# A minibinder against a DUF7000 domain-containing protein

The starting design was an 80-residue minibinder that laid its β-sheet against a DUF7000 domain-containing protein from Proteiniclasticum. All structures and outcomes described here were predicted by computation, and none was tested in an experiment.

Target sequence: MSDFSKEVESYKEVLKAYNVQEIYKEIILYMRFLRQDFQKENESFRIGGLYEGLMDMTYFSIATDRLLQKKLKLALVFVHGKGSLEMWISGQNREVMKKYRTYFSADPGFFLPAFHEEDNEDALLEFTLAEGKDLPEKEDAYKAVAPMVKNILEQMEKQLENLD

Starting binder: MKKELYVGYIYKPNGKGILFQVELEPDENIIKEFFEELKKRFPEVDYSKVEELKVDEDLAVYEVDGYKVVLFFKGYPIER

Computed backbone of the complex, before any changes:
């Protein structure tokens, strides 16, 4: 029996044991409704398309004129392996990431608490919005997370106002 | 004073930060109330020593048991 054949047999057993297909669909719908609410409730936000993923991450981006001026990206990310809804802020490219990592590392006590750079190359700042038993129902997700997202955006815009 | 919705943030060294919402009265006791809510949400944290790192008009930052803890002072109406 080939290694691929063994892998397919394991895949079949997972699909029999758990409702993975329906759960995955529900996660996609969860993130789609969240995206729709952010777009509906915030005319000044530029909302990217939903990246459904391959059971790794499902996410969409939020951009504002101020984020774009600072060459920053924001994403709301469902991390499938953690079962967490997260907000990631990153630079648009590698050099921007290095610039901001240097900036945040140089100012202990900066209002955006620094994170250690070793654990996520794709994010400058990583915030957990909800996880586990605290995950809101799909219909309540926007209300549950929007104040946190907006607050962090506002604080970042203030903190970075004079940088550049 | 009527309670408003506030955003808090708790960051563990070598971990990720957790954002959360709390309902607090916007008065002189807001920090005390904030820590009362923190104790309910994060009972594993040792609150015996709290170090104030920064307080300005926008936020307060503390260090507690190796965690950084932030209260953002912008309040929001509570939606029912």
């Amino acid at each position: 029996m080939s290694d691929f054949s063994k892998e397919v047999e394991s895949y079949k057993e997972v699909l029999k044991a758990y409702n993975v297909q329906e759960i995955y669909k529900e996660i996609i719908l969860y993130m789609r409704f969240l995206r729709q609410d952010f777009q509906k409730e915030n005319e000044s936000f530029r909302i990217g398309g939903l990246y459904e993923g391959l059971m790794d991450m499902t996410y969409f981006s939020i951009a504002t004129d101020r984020l774009l001026q600072k060459k920053l990206k924001l994403a709301l990310v469902f991390v499938h392996g953690k079962g967490s809804l997260e907000m990631w802020i990153s630079g648009q490219n590698r050099e921007v990431m290095k610039k901001y990592r240097t900036y945040f590392s140089a100012d202990p006590g900066f209002f955006l608490p620094a994170f250690h750079e070793e654990d996520n190359e794709d994010a400058l700042l990583e915030f957990t919005l909800a996880e586990g038993k605290d995950l809101p129902e799909k219909e309540d997700a926007y209300k549950a997370v929007a104040p946190m997202v907006k607050n962090i955006l506002e604080q970042m815009e203030k903190q970075l106002e004079n940088l550049d | 004073m009527k309670k408003e919705l506030y955003v808090g943030y708790i960051y563990k060294p070598n971990g990720k930060g957790i954002l959360f919402q709390v309902e607090l009265e916007p008065d002189e006791n807001i920090i005390k109330e904030f820590f009362e809510e923190l104790k309910k949400r994060f009972p594993e944290v040792d609150y015996s020593k709290v170090e104030e790192l920064k307080v300005d008009e926008d936020l307060a930052v503390y260090e507690v048991d190796g965690y950084k803890v932030v209260l953002f002072f912008k309040g929001y109406p509570i939606e029912r």

The binder's second strand paired with a target strand through backbone hydrogen bonds from G17 and L19 to target T128. Binder L19 and F72 covered a hydrophobic patch that included target F111, F127, M148 and I152. Around it, binder K16, K74 and D58 formed salt bridges with target E86, E154 and K158, respectively.

## N14→H

Binder N14, in a loop, only grazed target H116. Adding N14→H was predicted to make little difference to binding. The histidine packed against H116, but this peripheral contact apparently added little, and the starting design was kept.

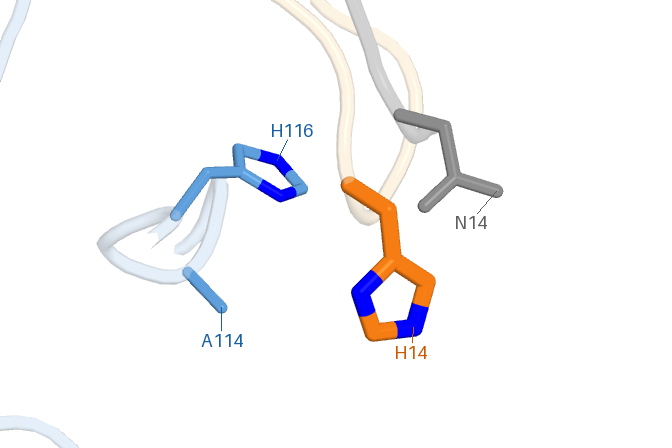
N14→H beside target A114 and H116, with the old side chain gray, the new one orange and target residues blue. Throughout, dashed lines are the polar contacts of just the one model drawn; a bond that most other predictions lack is treated as absent in the text.

## V7→F

Binder V7, on the first strand, rested against M148 and N151 of a target helix. With V7→F, the binder was expected to bind far worse than the starting design. The candidate could not be placed reliably on the target, possibly because the ring was too bulky to fit between sheet and helix.

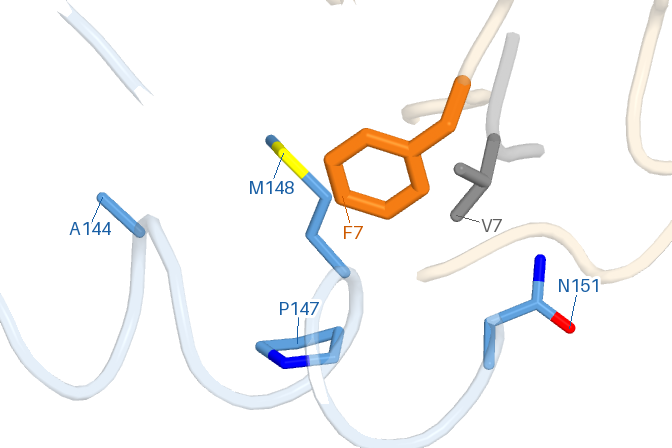
V7→F with target A144, P147, M148 and N151.

## N14→Q + G15→R

In the binder loop, N14 brushed target H116, while G15 had no lasting contact. Against the starting design, this candidate was predicted to bind more weakly. Its position on the target was uncertain. Losing glycine's flexibility may have strained the loop, but neither mutation was tried alone.

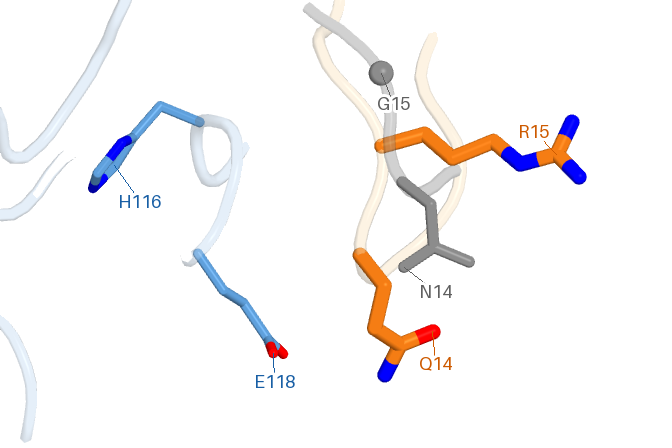
N14→Q + G15→R near target H116 and E118.

## N14→R

Arginine next replaced binder N14, at the fringe of target H116. Under this mutation, the modelled interaction was essentially unaffected. The arginine only skimmed target F115, suggesting that its charge found no useful partner, and it was not retained.

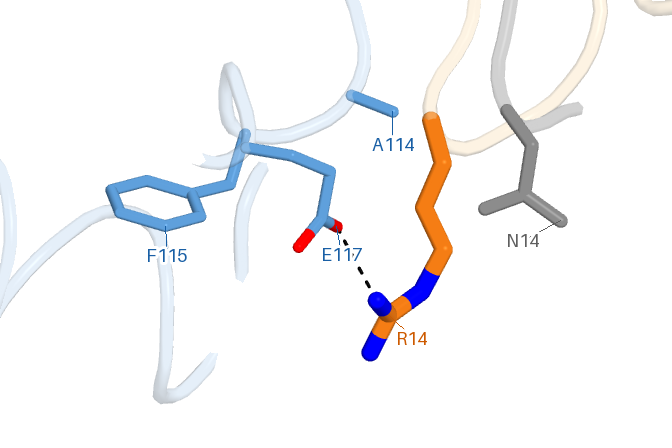
N14→R near target A114, F115 and E117, with the old binder laid onto the new pose.

## K54→Y

Binder K54, on the third strand, made marginal contact with target G109. Predicted affinity with K54→Y declined from that of the starting design. No dependable arrangement of the complex emerged, so contacts could not explain the loss.

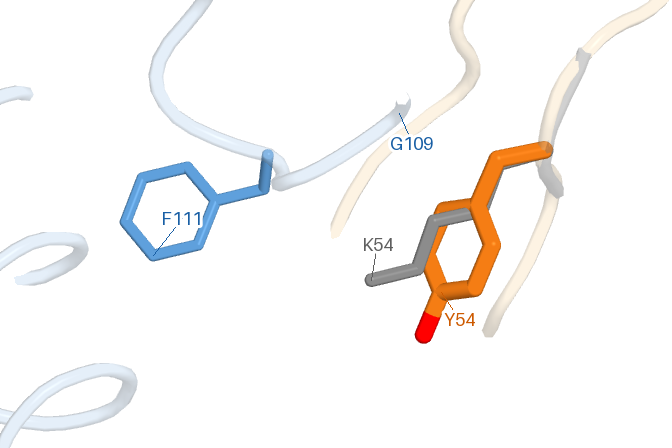
K54→Y near target G109 and F111, laid onto the earlier design's pose.

## F20→L + F72→W

Binder F20, on the second strand, scarcely reached target M148, whereas F72, on the fifth, nestled among target F111, N151, I152 and Q155. Adding both mutations was predicted to weaken binding. The candidate had no well-defined placement. Tryptophan may have crowded a site that suited phenylalanine, although F20→L could also have contributed.

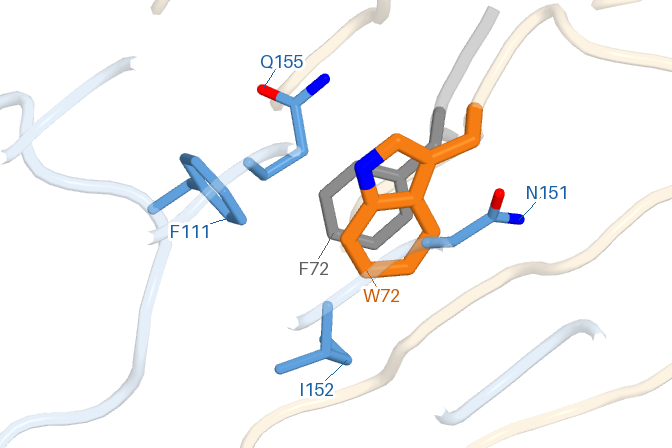
F72→W among target F111, N151, I152 and Q155.

## V7→E + F20→W

Binder V7 lay against target M148 and N151, and binder F20 lightly touched M148. With both replaced, the binder was expected to bind far worse, and the starting design remained the best so far. No reliable complex was obtained. Burying a carboxylate beside methionine would plausibly be costly, but its effect could not be separated from that of the tryptophan.

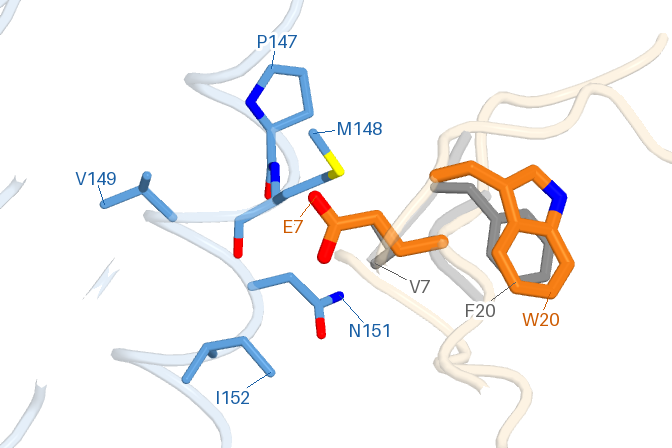
V7→E + F20→W near target P147, M148, N151 and I152, laid onto the earlier design's pose.

## Y11→F

Binder Y11, on the first strand, packed against target F115, and the mutation removed only its hydroxyl. Compared with the starting design, the candidate was predicted to bind far more tightly, and it became the best design so far.

The new ring contacted target P113 as well as F115. Binder K16 gained a salt bridge to target E126, and binder V7 reached target P147. A hydroxyl is costly to strip of water unless it finds a new partner, so the plain ring probably settled more easily against this nonpolar stretch of loop.

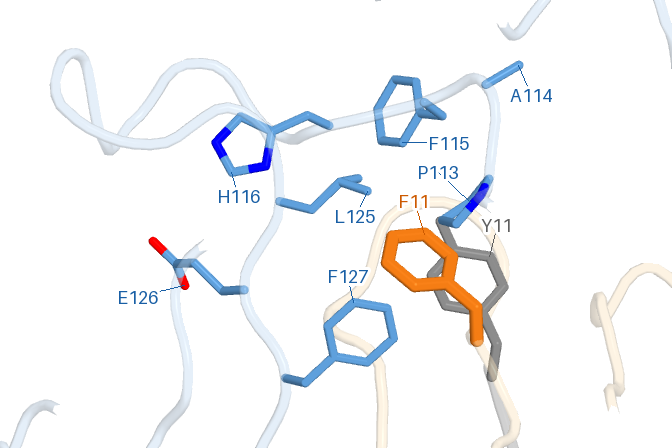
Y11→F with target P113, F115, E126 and F127.

## N14→M + E79→A

In the design now carrying F11, binder loop residues N14 and E79 made only glancing contacts, the former with target F115 and E117, the latter with target K143. Under the paired mutations, the computed interaction was strongly disfavoured, and both were dropped. The candidate could not be positioned with confidence, and the faint original contacts did not account for so large a loss.

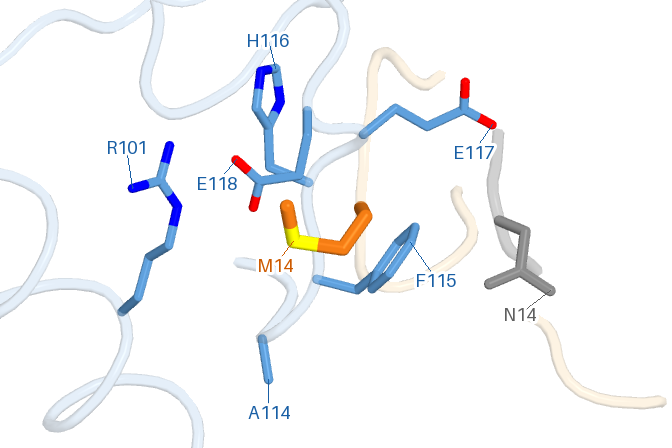
N14→M near target F115, H116 and E117, laid onto the earlier design's pose.

## Y9→F + K16→A

Binder Y9, on the first strand, hydrogen-bonded to the backbone of target F111 and packed against P113 and F127. Binder K16, in a loop, paired with target E86 and E126, despite the like charge of nearby target K82. Predicted affinity for the double mutation fell far below that of the best design so far.

F9 touched target F127 and I152 but lacked the hydrogen bond, while A16 merely grazed target H116. The lost salt bridges were a likely cause, though the lost hydroxyl may have shared in it.

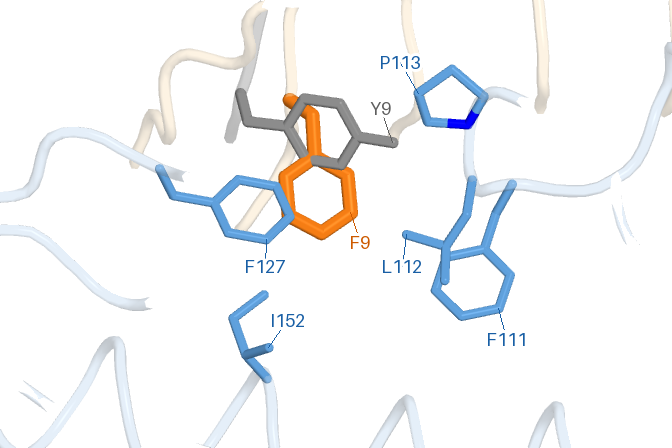
Y9→F among target F111, P113, F127 and I152.

## Q21→P

Binder Q21, on the second strand, hydrogen-bonded to the backbone of target A144 and lay against P147 and M148. Adding Q21→P was predicted to weaken binding. Proline kept only the M148 contact. It cannot donate a hydrogen bond, and it may also have distorted the strand that paired with the target.

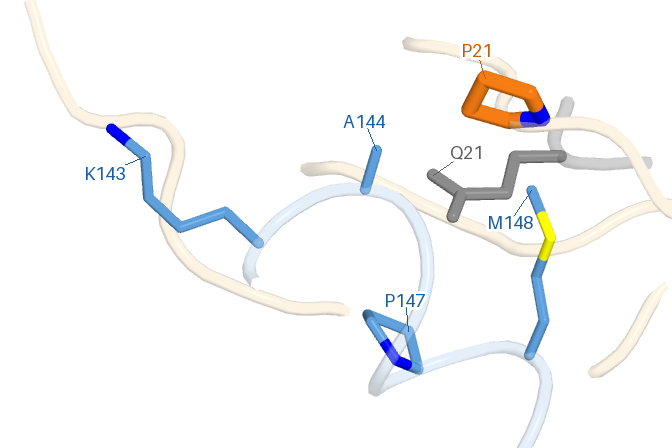
Q21→P beside target K143, A144, P147 and M148.

## K68→M

Binder K68, on the fifth strand, donated hydrogen bonds to the target backbone at P108, F110 and L112. With K68→M, the binder was expected to bind far worse. Methionine hardly reached L112, and binder L59 and V61 lost their packing against target F111. The lysine's amino group had probably held this target loop in place, which a nonpolar side chain of similar length could not do.

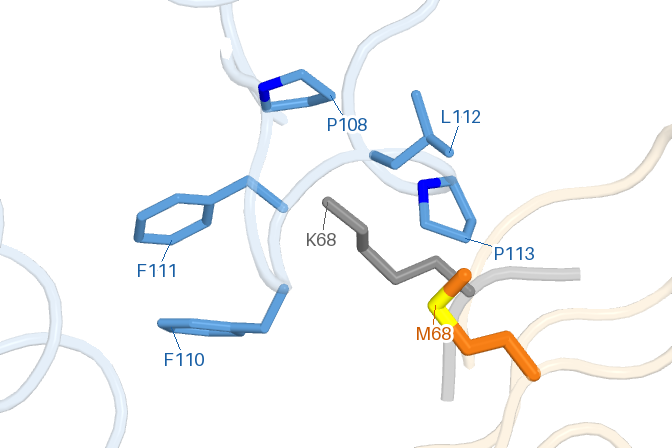
K68→M beside target P108, F110, F111 and L112.

## N29→K

Binder N29 sat in a loop with no persistent target contact. Set against the best design so far, the N29→K candidate was predicted to bind far more weakly. The lysine made no steady contact either, yet hydrogen bonds from binder K54 to target Q159 and from binder K68 to target F110 disappeared. An indirect effect on the fold was possible, but local contacts offered no explanation.

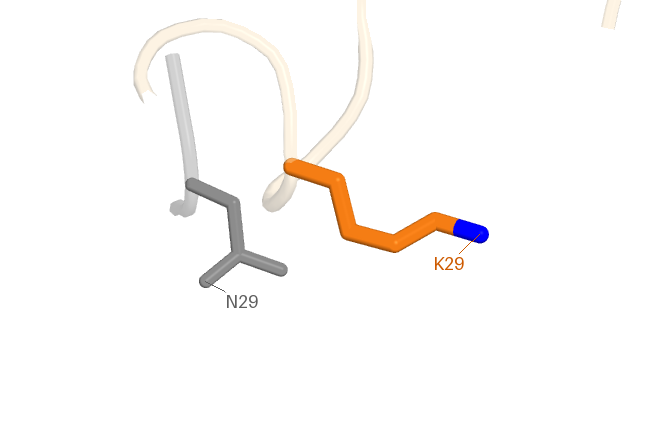
N29→K, with no target residue close enough to be drawn.

## Y9→L + Q21→N

Binder Y9 bonded to the backbone of target F111 and touched P113 and F127, while binder Q21 bonded to the backbone of target A144 and touched P147 and M148. Under these mutations, the modelled interaction was favoured, and both joined F11 in the best design so far.

L9 kept the packing against target F127 and N21 kept the bond to target A144, but their other contacts were lost. Smaller side chains may have let the sheet sit more comfortably. The contacts alone did not explain the gain, and neither mutation could be credited separately.

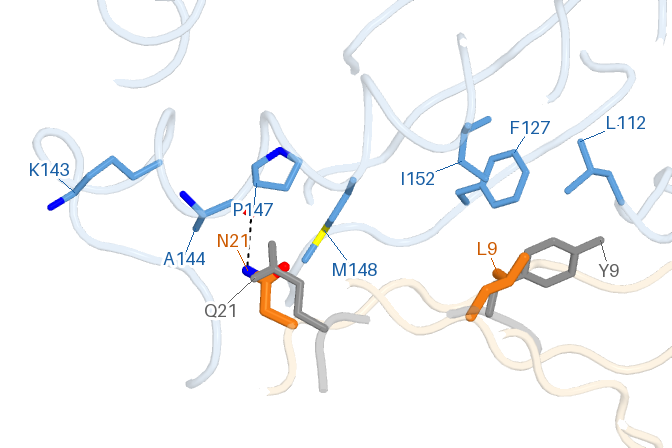
Y9→L + Q21→N with target F127, A144, P147 and M148.

## V7→Y

In the updated design, binder V7 rested on target P147 and M148. Predicted affinity with V7→Y dropped steeply, so valine stayed. Tyrosine added a contact with target N151, but binder N21 lost its bond to target A144, and binder E57 its salt bridge to target K158. As with phenylalanine here, the large ring probably pushed the sheet away from the helix.

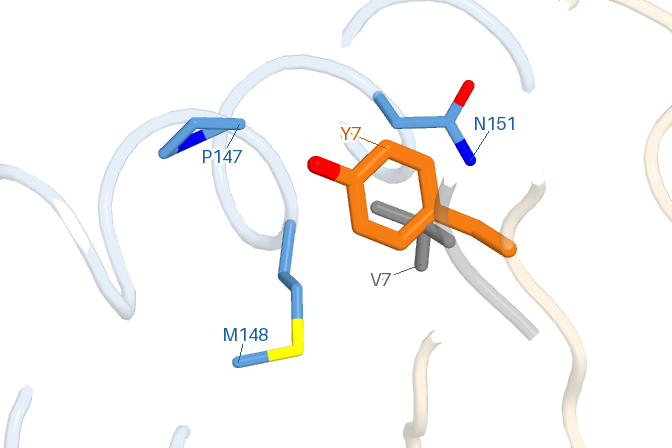
V7→Y against target P147, M148 and N151.

## The resulting design and the target's preferences

The best design overall carried Y9→L + Y11→F + Q21→N. It was predicted to bind far better than the starting design, with a confidently modelled interface.

Final binder: MKKELYVGLIFKPNGKGILFNVELEPDENIIKEFFEELKKRFPEVDYSKVEELKVDEDLAVYEVDGYKVVLFFKGYPIER

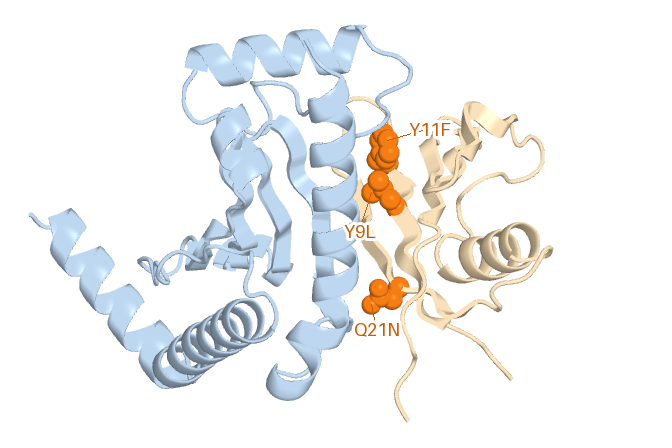
The final complex, with the target pale blue, the binder pale orange and the side chains changed by Y9→L + Y11→F + Q21→N as orange spheres.

The predictions favoured a binder that paired its backbone at G17 and L19 with the target strand at E126 and T128, and set a nonpolar face beside it. Binder L9 and L19 covered target F127, and binder F11 met target L112 and P113. Binder L59, V61 and V70 gathered around target F111, while binder V7 and F72 lay against the target helix. The clearest preferences were for compact valine at position 7 and a ring without a hydroxyl at position 11.

Among polar groups, the predictions favoured an amide at binder position 21 for the backbone of target A144, lysines at 16 and 74 for target E86 and E154, and acids at 57 and 58 for target K158. Lysine was also preferred to methionine at binder position 68, although its backbone bonds were not evident in the final model.

The changes to avoid in the binder were large rings, and possibly charge, at position 7, and proline in the pairing strand. Histidine or arginine at position 14 brought no predicted benefit, and the losses at positions 29 and 54 suggested that little or no contact did not make a residue safe to change.